Side chains at the interface of a nanobody and a bacterial protein

The starting design was a 118-residue nanobody, modelled with its three CDR loops and a little framework against the strands and neighbouring helices of a bacterial virulence factor domain-containing protein. All structures here were predicted, and every binding outcome was inferred from them without measurement.

Target sequence: MATYQILYWGHLPMRVRATDINGQKYAELSPRFMEAMNRASKLHGMDGTVMFRWGPPQEREGTAEEVLAQVIKELDEKFPDEIPLTPPEE

Starting nanobody: QVQLVESGGGLVQAGGSLRLSCAASGSTSGLWLMGWYRQAPGKQRDFLAVINTAGYTSYADSVKGRFTISRDNAKNTAYLQMNSLKVEDTAVYYCAAVDDDDDVKLYWGQGTQVTVSS

Predicted complex (target, then binder):
């Protein structure tokens, strides 16, 4: 059993952290998510710094490492290889 | 609490190069992202480059190929190598860092002036 959270910029996942009895571990989303964040920030003229938020804690069976791998894969599969310039809001 | 100090700015001729440094001090154990922004007079602050602790980078199109971001995790320092500088690169350059250890916190440096003359 591990607890995990997803770090978002707007709707875009950037990072996942997971904690089990052995400690906390992190995993990064692929670079295309940072690319999308930067394109969206430039497109909207926004300073992107206010958009970072950790999502609510969630629980899943497995070690922190196993849960990270599963969650990263699921998030990666939700998004196309090239993420649209204008992310959906809300 | 994290403090960011930029250095390496100054006056340079078009076509020249500069290397900016951003040293972080204080409680730096959670510095996930470090990045560079710039602001020209009368304009909004523009994103330039960002790097995470794993070394993944992303660049604004306007500087891709001319600017390179890097970091030294042991020193909590980020660098911006700027080549083929143009007059339109003239701005105050800001370092930023994201600490995500607990709540997400953003830190900014005071900025360093870069002036590119023709």
């Amino acid at each position: 059993m591990a607890t995990y959270q997803i770090l978002y910029w707007g709707h875009l996942p950037m990072r996942v952290r997971a904690t089990d009895i052995n400690g906390q571990k992190y995993a990064e989303l692929s670079p295309r998510f940072m690319e999308a964040m930067n394109r969206a920030s430039k497109l909207h003229g926004m300073d992107g710094t206010v958009m970072f938020r950790w999502g609510p804690p969630q629980e899943r069976e497995g070690t922190a490492e196993e849960v990270l791998a599963q969650v990263i894969k699921e998030l990666d599969e939700k998004f196309p290889d090239e993420i649209p310039l204008t992310p959906p809001e809300e | 609490q994290v403090q960011l100090v930029e250095s390496g700015g100054g006056l340079v001729q078009a076509g020249g190069s500069l290397r900016l440094s951003c040293a972080a001090s204080g409680s730096t154990s959670g510095l996930w992202l470090m990045g560079w922004y710039r602001q020209a007079p009368g304009k909004q602050r523009d994103f330039l480059a960002v790097i995470n602790t794993a070394g993944y980078t992303s660049y604004a199109d306007s500087v891709k190929g001319r600017f390179t971001i890097s970091r030294d995790n042991a020193k909590n320092t980020a660098y911006l190598q700027m080549n083929s500088l143009k007059v339109e690169d003239t701005a105050v350059y800001y370092c930023a860092a994201v600490d995500d250890d607990d709540d997400v916190k953003l830190y900014w440096g005071q900025g360093t002036q870069v002036t590119v003359s023709s």

Numbering runs sequentially along each chain, following no antibody scheme, and all substitutions were in the nanobody. In CDR1, W32 lay against target L7, M14, R15 and F52 and hydrogen-bonded to E28. CDR2 reached target E28 and the helix from P31 to N38, while CDR3 met target R15, R17, T49, F52 and W54.

Round 1. N52T and T53D changed CDR2 residues that grazed target E28, and V104T changed a CDR3 valine resting on target F52. Predicted binding was much weaker. D53 formed a salt bridge with target R15 but sat near the like-charged E28, and T104 brought a hydroxyl to an aromatic surface. Either could have been costly.

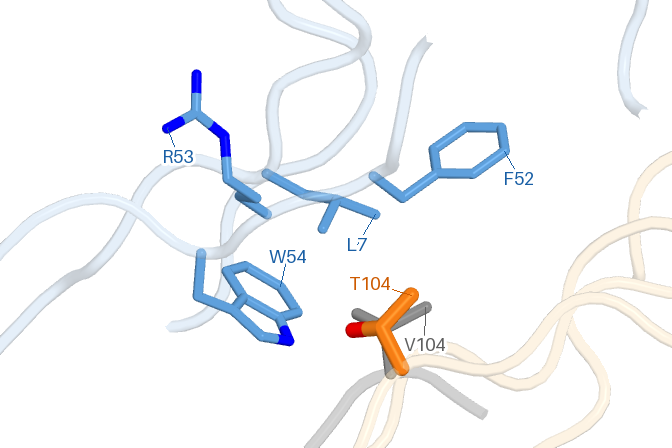
V104T beside target L7, F52, R53 and W54, with the old side chain gray, the new one orange and target residues blue. Here and below, any dashes link polar atoms that lie close in one sampled model; the discussion ignores those that don't recur across predictions.

Round 2. Y59I replaced a CDR2 residue with no steady contact. D100F replaced the CDR3 aspartate that paired with target R15 and made backbone hydrogen bonds to R17 and W54. The variant ranked far worse and could not be placed confidently. Losing the charge pair was a plausible cause.

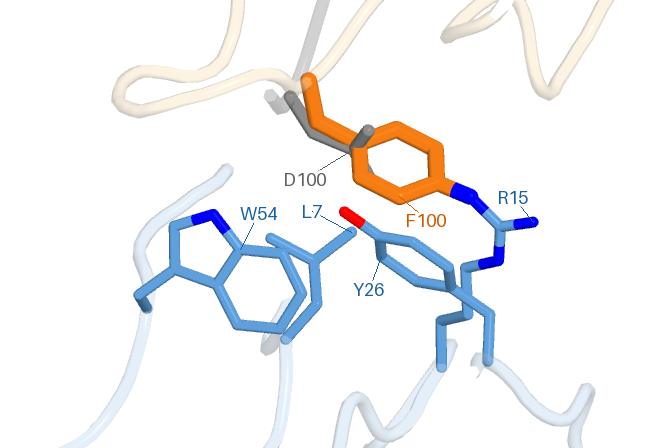
D100F with target L7, R15, Y26 and W54.

Round 3. G55S altered a CDR2 position with no steady contact, and V104I enlarged the valine on target F52. The design came out ahead in the prediction and became the incumbent. I104 reached target R53 and W54 as well as F52, while S55 made no lasting contact. Nearby, binder N52 gained a hydrogen bond to target E28 and binder D102 a salt bridge to R17. Fuller hydrophobic packing probably helped, though the substitutions were not separated.

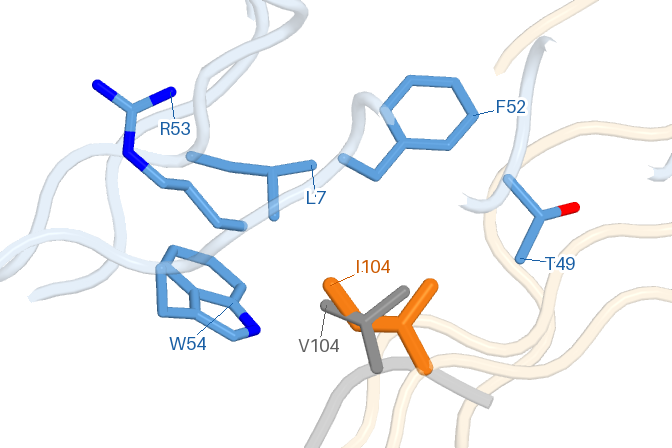
V104I among target L7, T49, F52, R53 and W54.

Round 4. T57D changed a CDR2 residue brushing target M34 and E35, while I104T replaced the isoleucine on target F52, R53 and W54. The modelled interaction got much weaker. D57 stayed peripheral, and T104 only skimmed the surface, suggesting that a small polar residue suited this patch poorly.

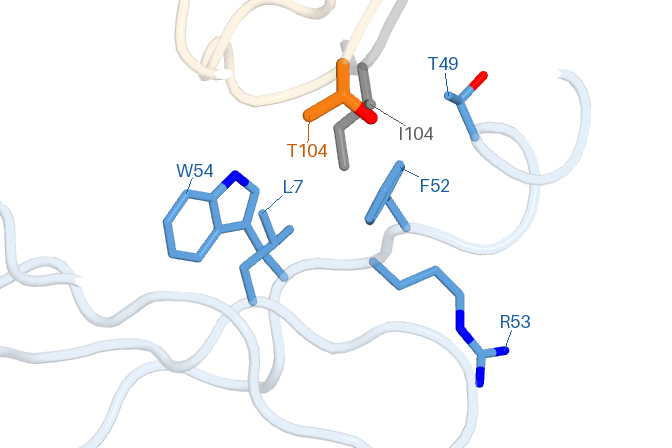
I104T among target L7, T49, F52, R53 and W54.

Round 5. In CDR2, T53P removed a threonine now hydrogen-bonded to target R15 and E28, and Y56N removed a ring lying along target E28, S30 and P31. The ranking was essentially unchanged, and the incumbent stayed. P53 made only glancing contact and N56 kept just P31, so the lost contacts appeared dispensable.

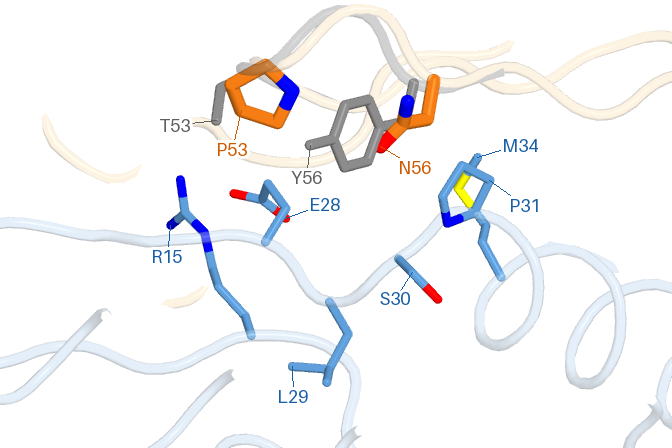
Y56N and T53P near target R15, E28, P31 and M34.

Round 6. V98A shortened a CDR3 residue at the edge of target F52, and D100Y replaced the partner of target R15. The design fell far behind in the prediction. No reliable pose emerged, as in round 2, and the shared loss of the aspartate pointed toward position 100.

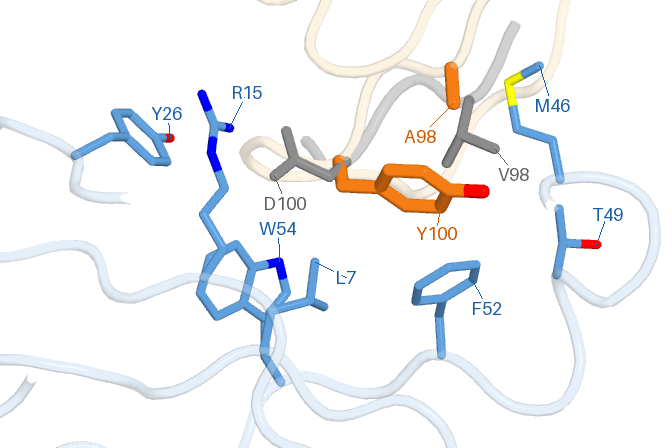
D100Y and V98A near target L7, R15, F52 and W54.

Round 7. G30N changed a CDR1 glycine with no steady contact, T53P again removed the hydrogen bonds to target R15 and E28, and L106K replaced a CDR3 leucine on target T49. Together they were predicted to improve binding, and all were carried forward. N30 grazed target Y26, P53 grazed R15 and E28, and K106 approached D47. Charge attraction or a stiffer CDR2 may have helped, but such light contacts explained little.

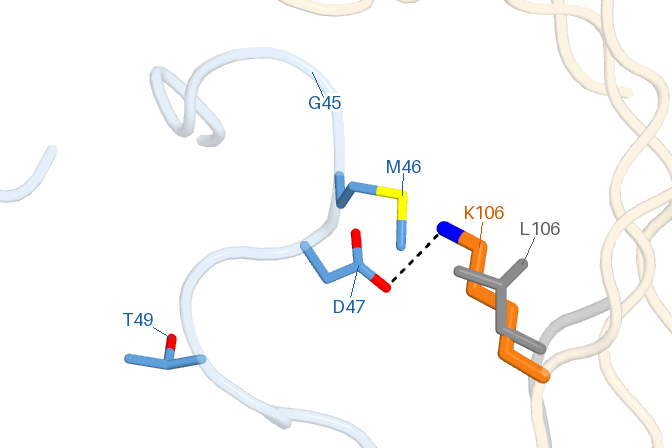
L106K beside target G45, M46, D47 and T49.

Round 8. L33F enlarged a CDR1 leucine on target F52, I104T replaced the isoleucine now spanning target L7, F52, R53 and W54, and K106R changed the lysine near target D47. The variant ranked worse. R106 hydrogen-bonded to the target backbone at G45, D47 and V50, but F33 left F52 and T104 retained only that residue. The new bonds apparently could not offset the lost packing.

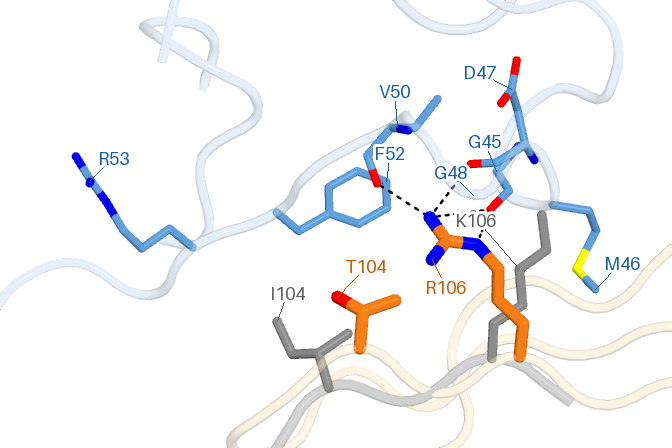
K106R and I104T near target G45, D47, V50 and F52.

Round 9. N52D changed the asparagine against target E28, and T57E the threonine skirting target M34 and E35. Predicted binding was weaker. D52 held a negative charge close to E28, making repulsion a likely contributor, while E57 hardly met the target.

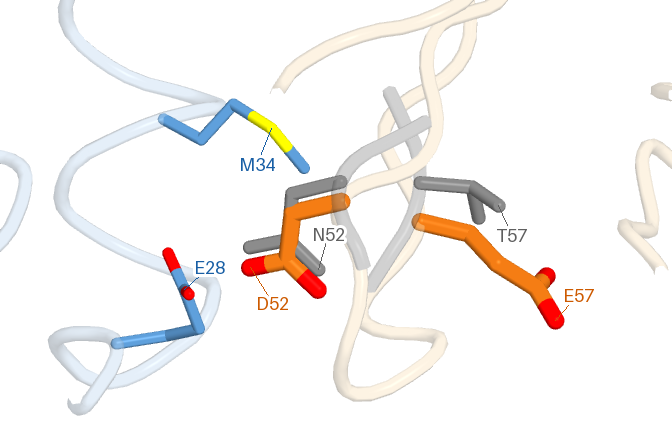
N52D and T57E with target E28 and M34.

Round 10. Y56F removed the hydroxyl from the ring along target E28, S30 and P31, and D100P replaced the aspartate contacting target L7, R15 and W54. The pair was predicted to impair binding. F56 lost E28, and P100 kept only a backbone hydrogen bond to W54. Since round 5 had tolerated a larger change at 56, the missing salt bridge was the likelier cause.

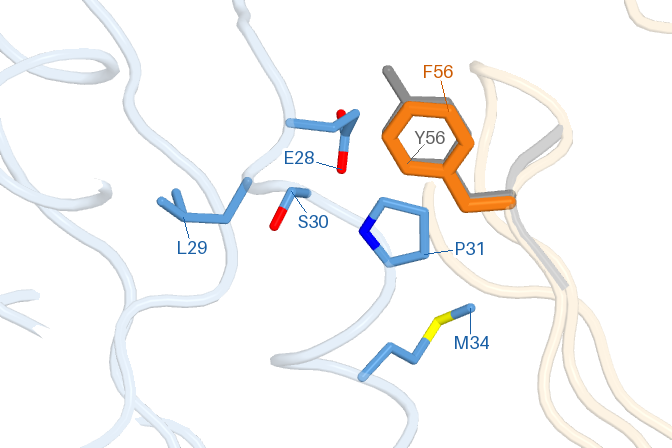
Y56F beside target E28, S30, P31 and M34.

Round 11. N30T changed the residue grazing target Y26, and S58T a CDR2 serine hydrogen-bonded to target N38. The prediction came out about level, so neither was kept. T30 had no steady contact, and T58 traded the bond for packing against target E35 and N38, apparently an even exchange.

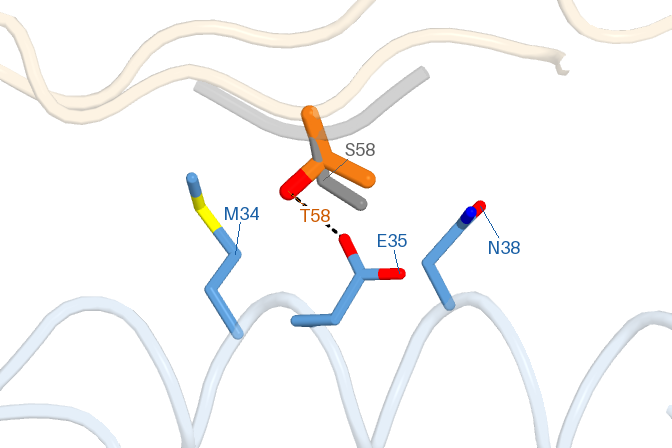
S58T beside target M34, E35 and N38.

Round 12. W32Q replaced the tryptophan set against target L7, M14, R15 and F52. It came with T57V, at the fringe of target M34 and E35, and K106N, near target D47. The modelled interaction weakened greatly. V57 stayed marginal and N106 rested on target T49. Q32 preserved the hydrogen bond to target E28 but lost M14 and F52, suggesting that the ring's breadth mattered.

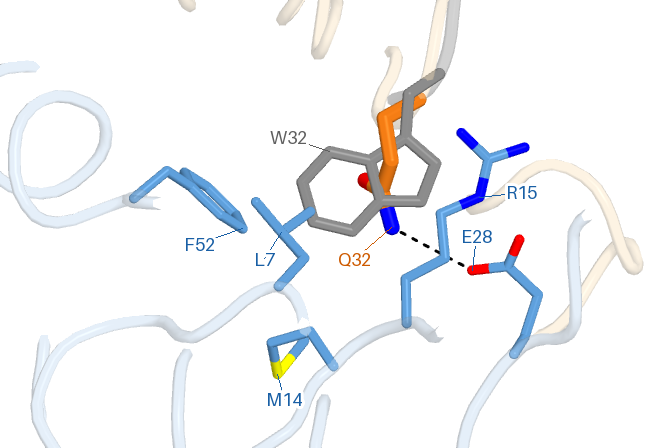
W32Q among target L7, M14, R15, E28 and F52.

Round 13. N52K and P53K put lysines at positions adjoining target E28, and D102W removed the CDR3 salt bridge to target R17. The design ranked far worse, with no trustworthy pose. The lost bridge or added positive charge near target R15 might have been responsible, but there were no contacts to check.

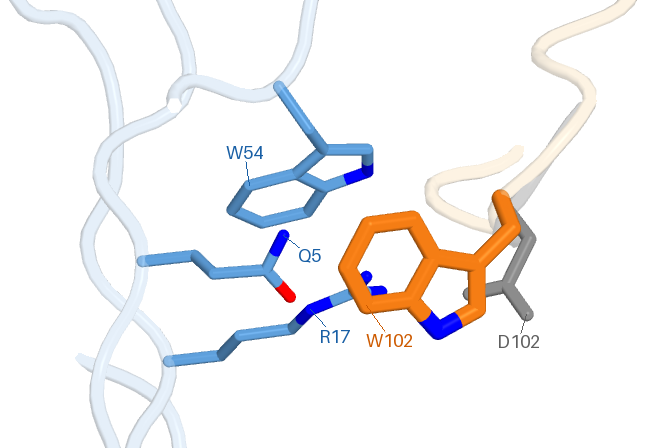
D102W, overlaid on the earlier design's pose, with target Q5, R17 and W54.

Round 14. W32I shrank the tryptophan spanning target L7, M14, R15 and F52, and D100E lengthened the acid paired with target R15. Predicted binding was far weaker. E100 kept the salt bridge and reached target Y26 but lost L7, while I32 gave up L7, M14 and the bond to E28. Charge and hydrophobic character were conserved, so shape probably mattered too.

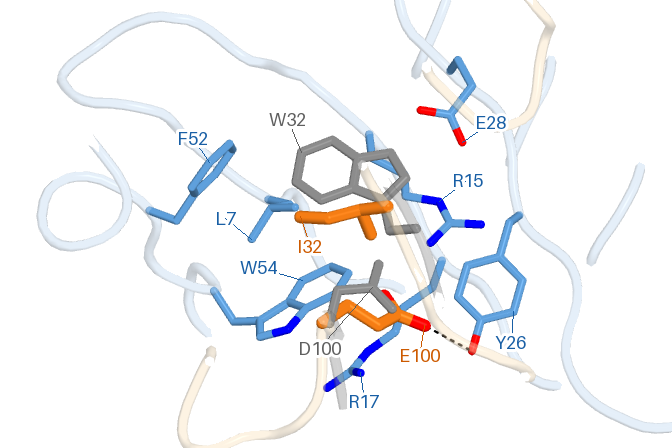
D100E and W32I near target L7, R15, Y26, E28 and F52.

Round 15. P53A changed the proline skimming target R15 and E28, and T57V the threonine skimming target M34 and E35. The ranking held about steady, and the incumbent remained. Both new residues stayed marginal. This tolerance suggested that the loss in round 12 came from W32Q or K106N.

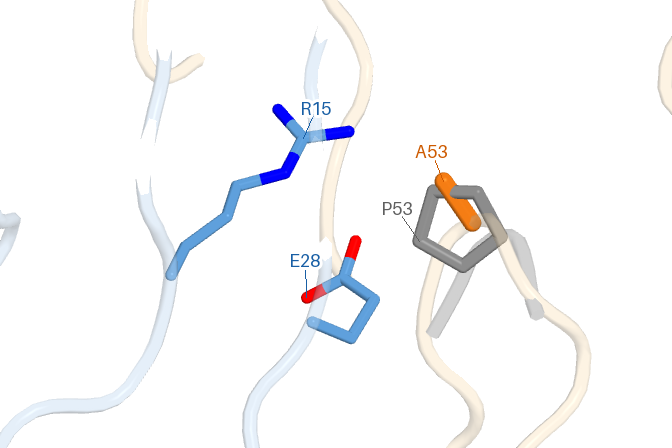
P53A beside target R15 and E28.

Round 16. D100L replaced the partner of target R15, and D101F its neighbour, which lightly touched target R17 and W54. The variant came out far behind in the prediction. L100 still lay against target L7, R15 and W54, and F101 added little. Packing apparently could not stand in for the salt bridge.

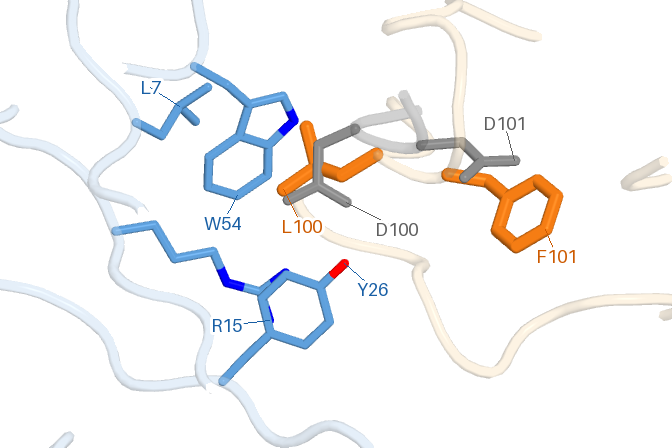
D100L and D101F near target L7, R15, Y26 and W54.

Round 17. S29D and L31I changed CDR1 residues that had no steady target contact. The design ranked better and became the incumbent. Neither new residue engaged the target, and binder D100 lost some packing against R15 while keeping its salt bridge. The contacts did not explain the gain, although an effect on loop shape was possible.

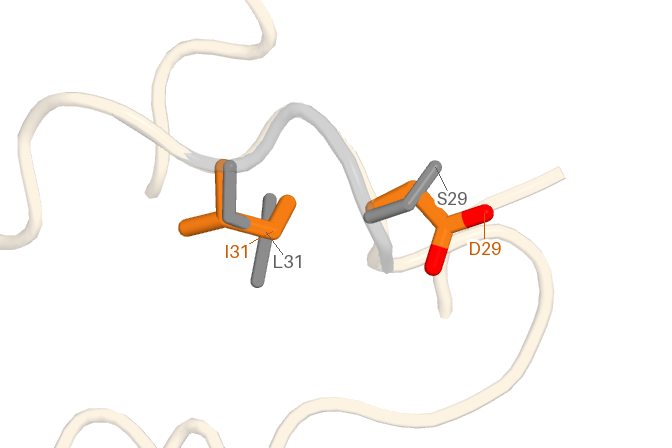
S29D and L31I, with no target residue close enough to be drawn.

The best design was this last incumbent, carrying S29D, G30N, L31I, T53P, G55S, V104I and L106K. It ranked far better than the start, with a confidently predicted interface.

Final nanobody: QVQLVESGGGLVQAGGSLRLSCAASGSTDNIWLMGWYRQAPGKQRDFLAVINPASYTSYADSVKGRFTISRDNAKNTAYLQMNSLKVEDTAVYYCAAVDDDDDIKKYWGQGTQVTVSS

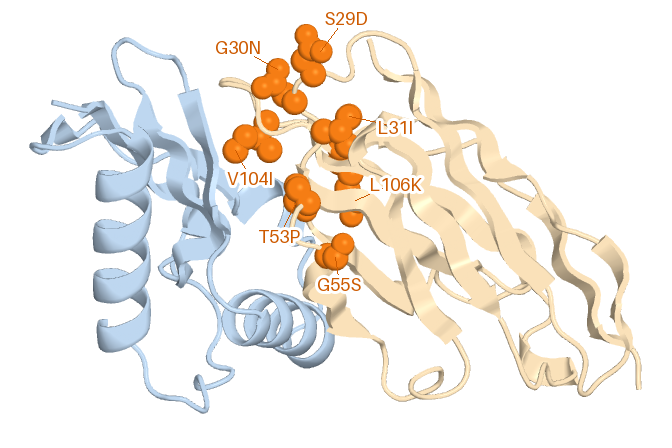
The whole final complex, with the target pale blue, the binder pale orange and side chains that differ from the start as orange spheres.

Because substitutions always came in groups, the lessons rested on recurring patterns. The predictions favored covering the target's hydrophobic patch with a broad tryptophan at binder position 32, over L7, M14 and F52, and an isoleucine at 104, over L7, F52 and W54. Beside that patch, they favored aspartate at 100 for target R15 and, less certainly, at 102 for target R17.

In CDR2 they favored a neutral asparagine at 52 beside target E28, while binder F47, V50 and S58 met the helix bearing M34, E35 and N38. Positions 53, 56, 57 and 58 tolerated some uncharged replacements. The changes to avoid, by these predictions, were shrinking W32, putting threonine at 104, replacing D100 even with glutamate, and adding charge at 52, 53 or 57.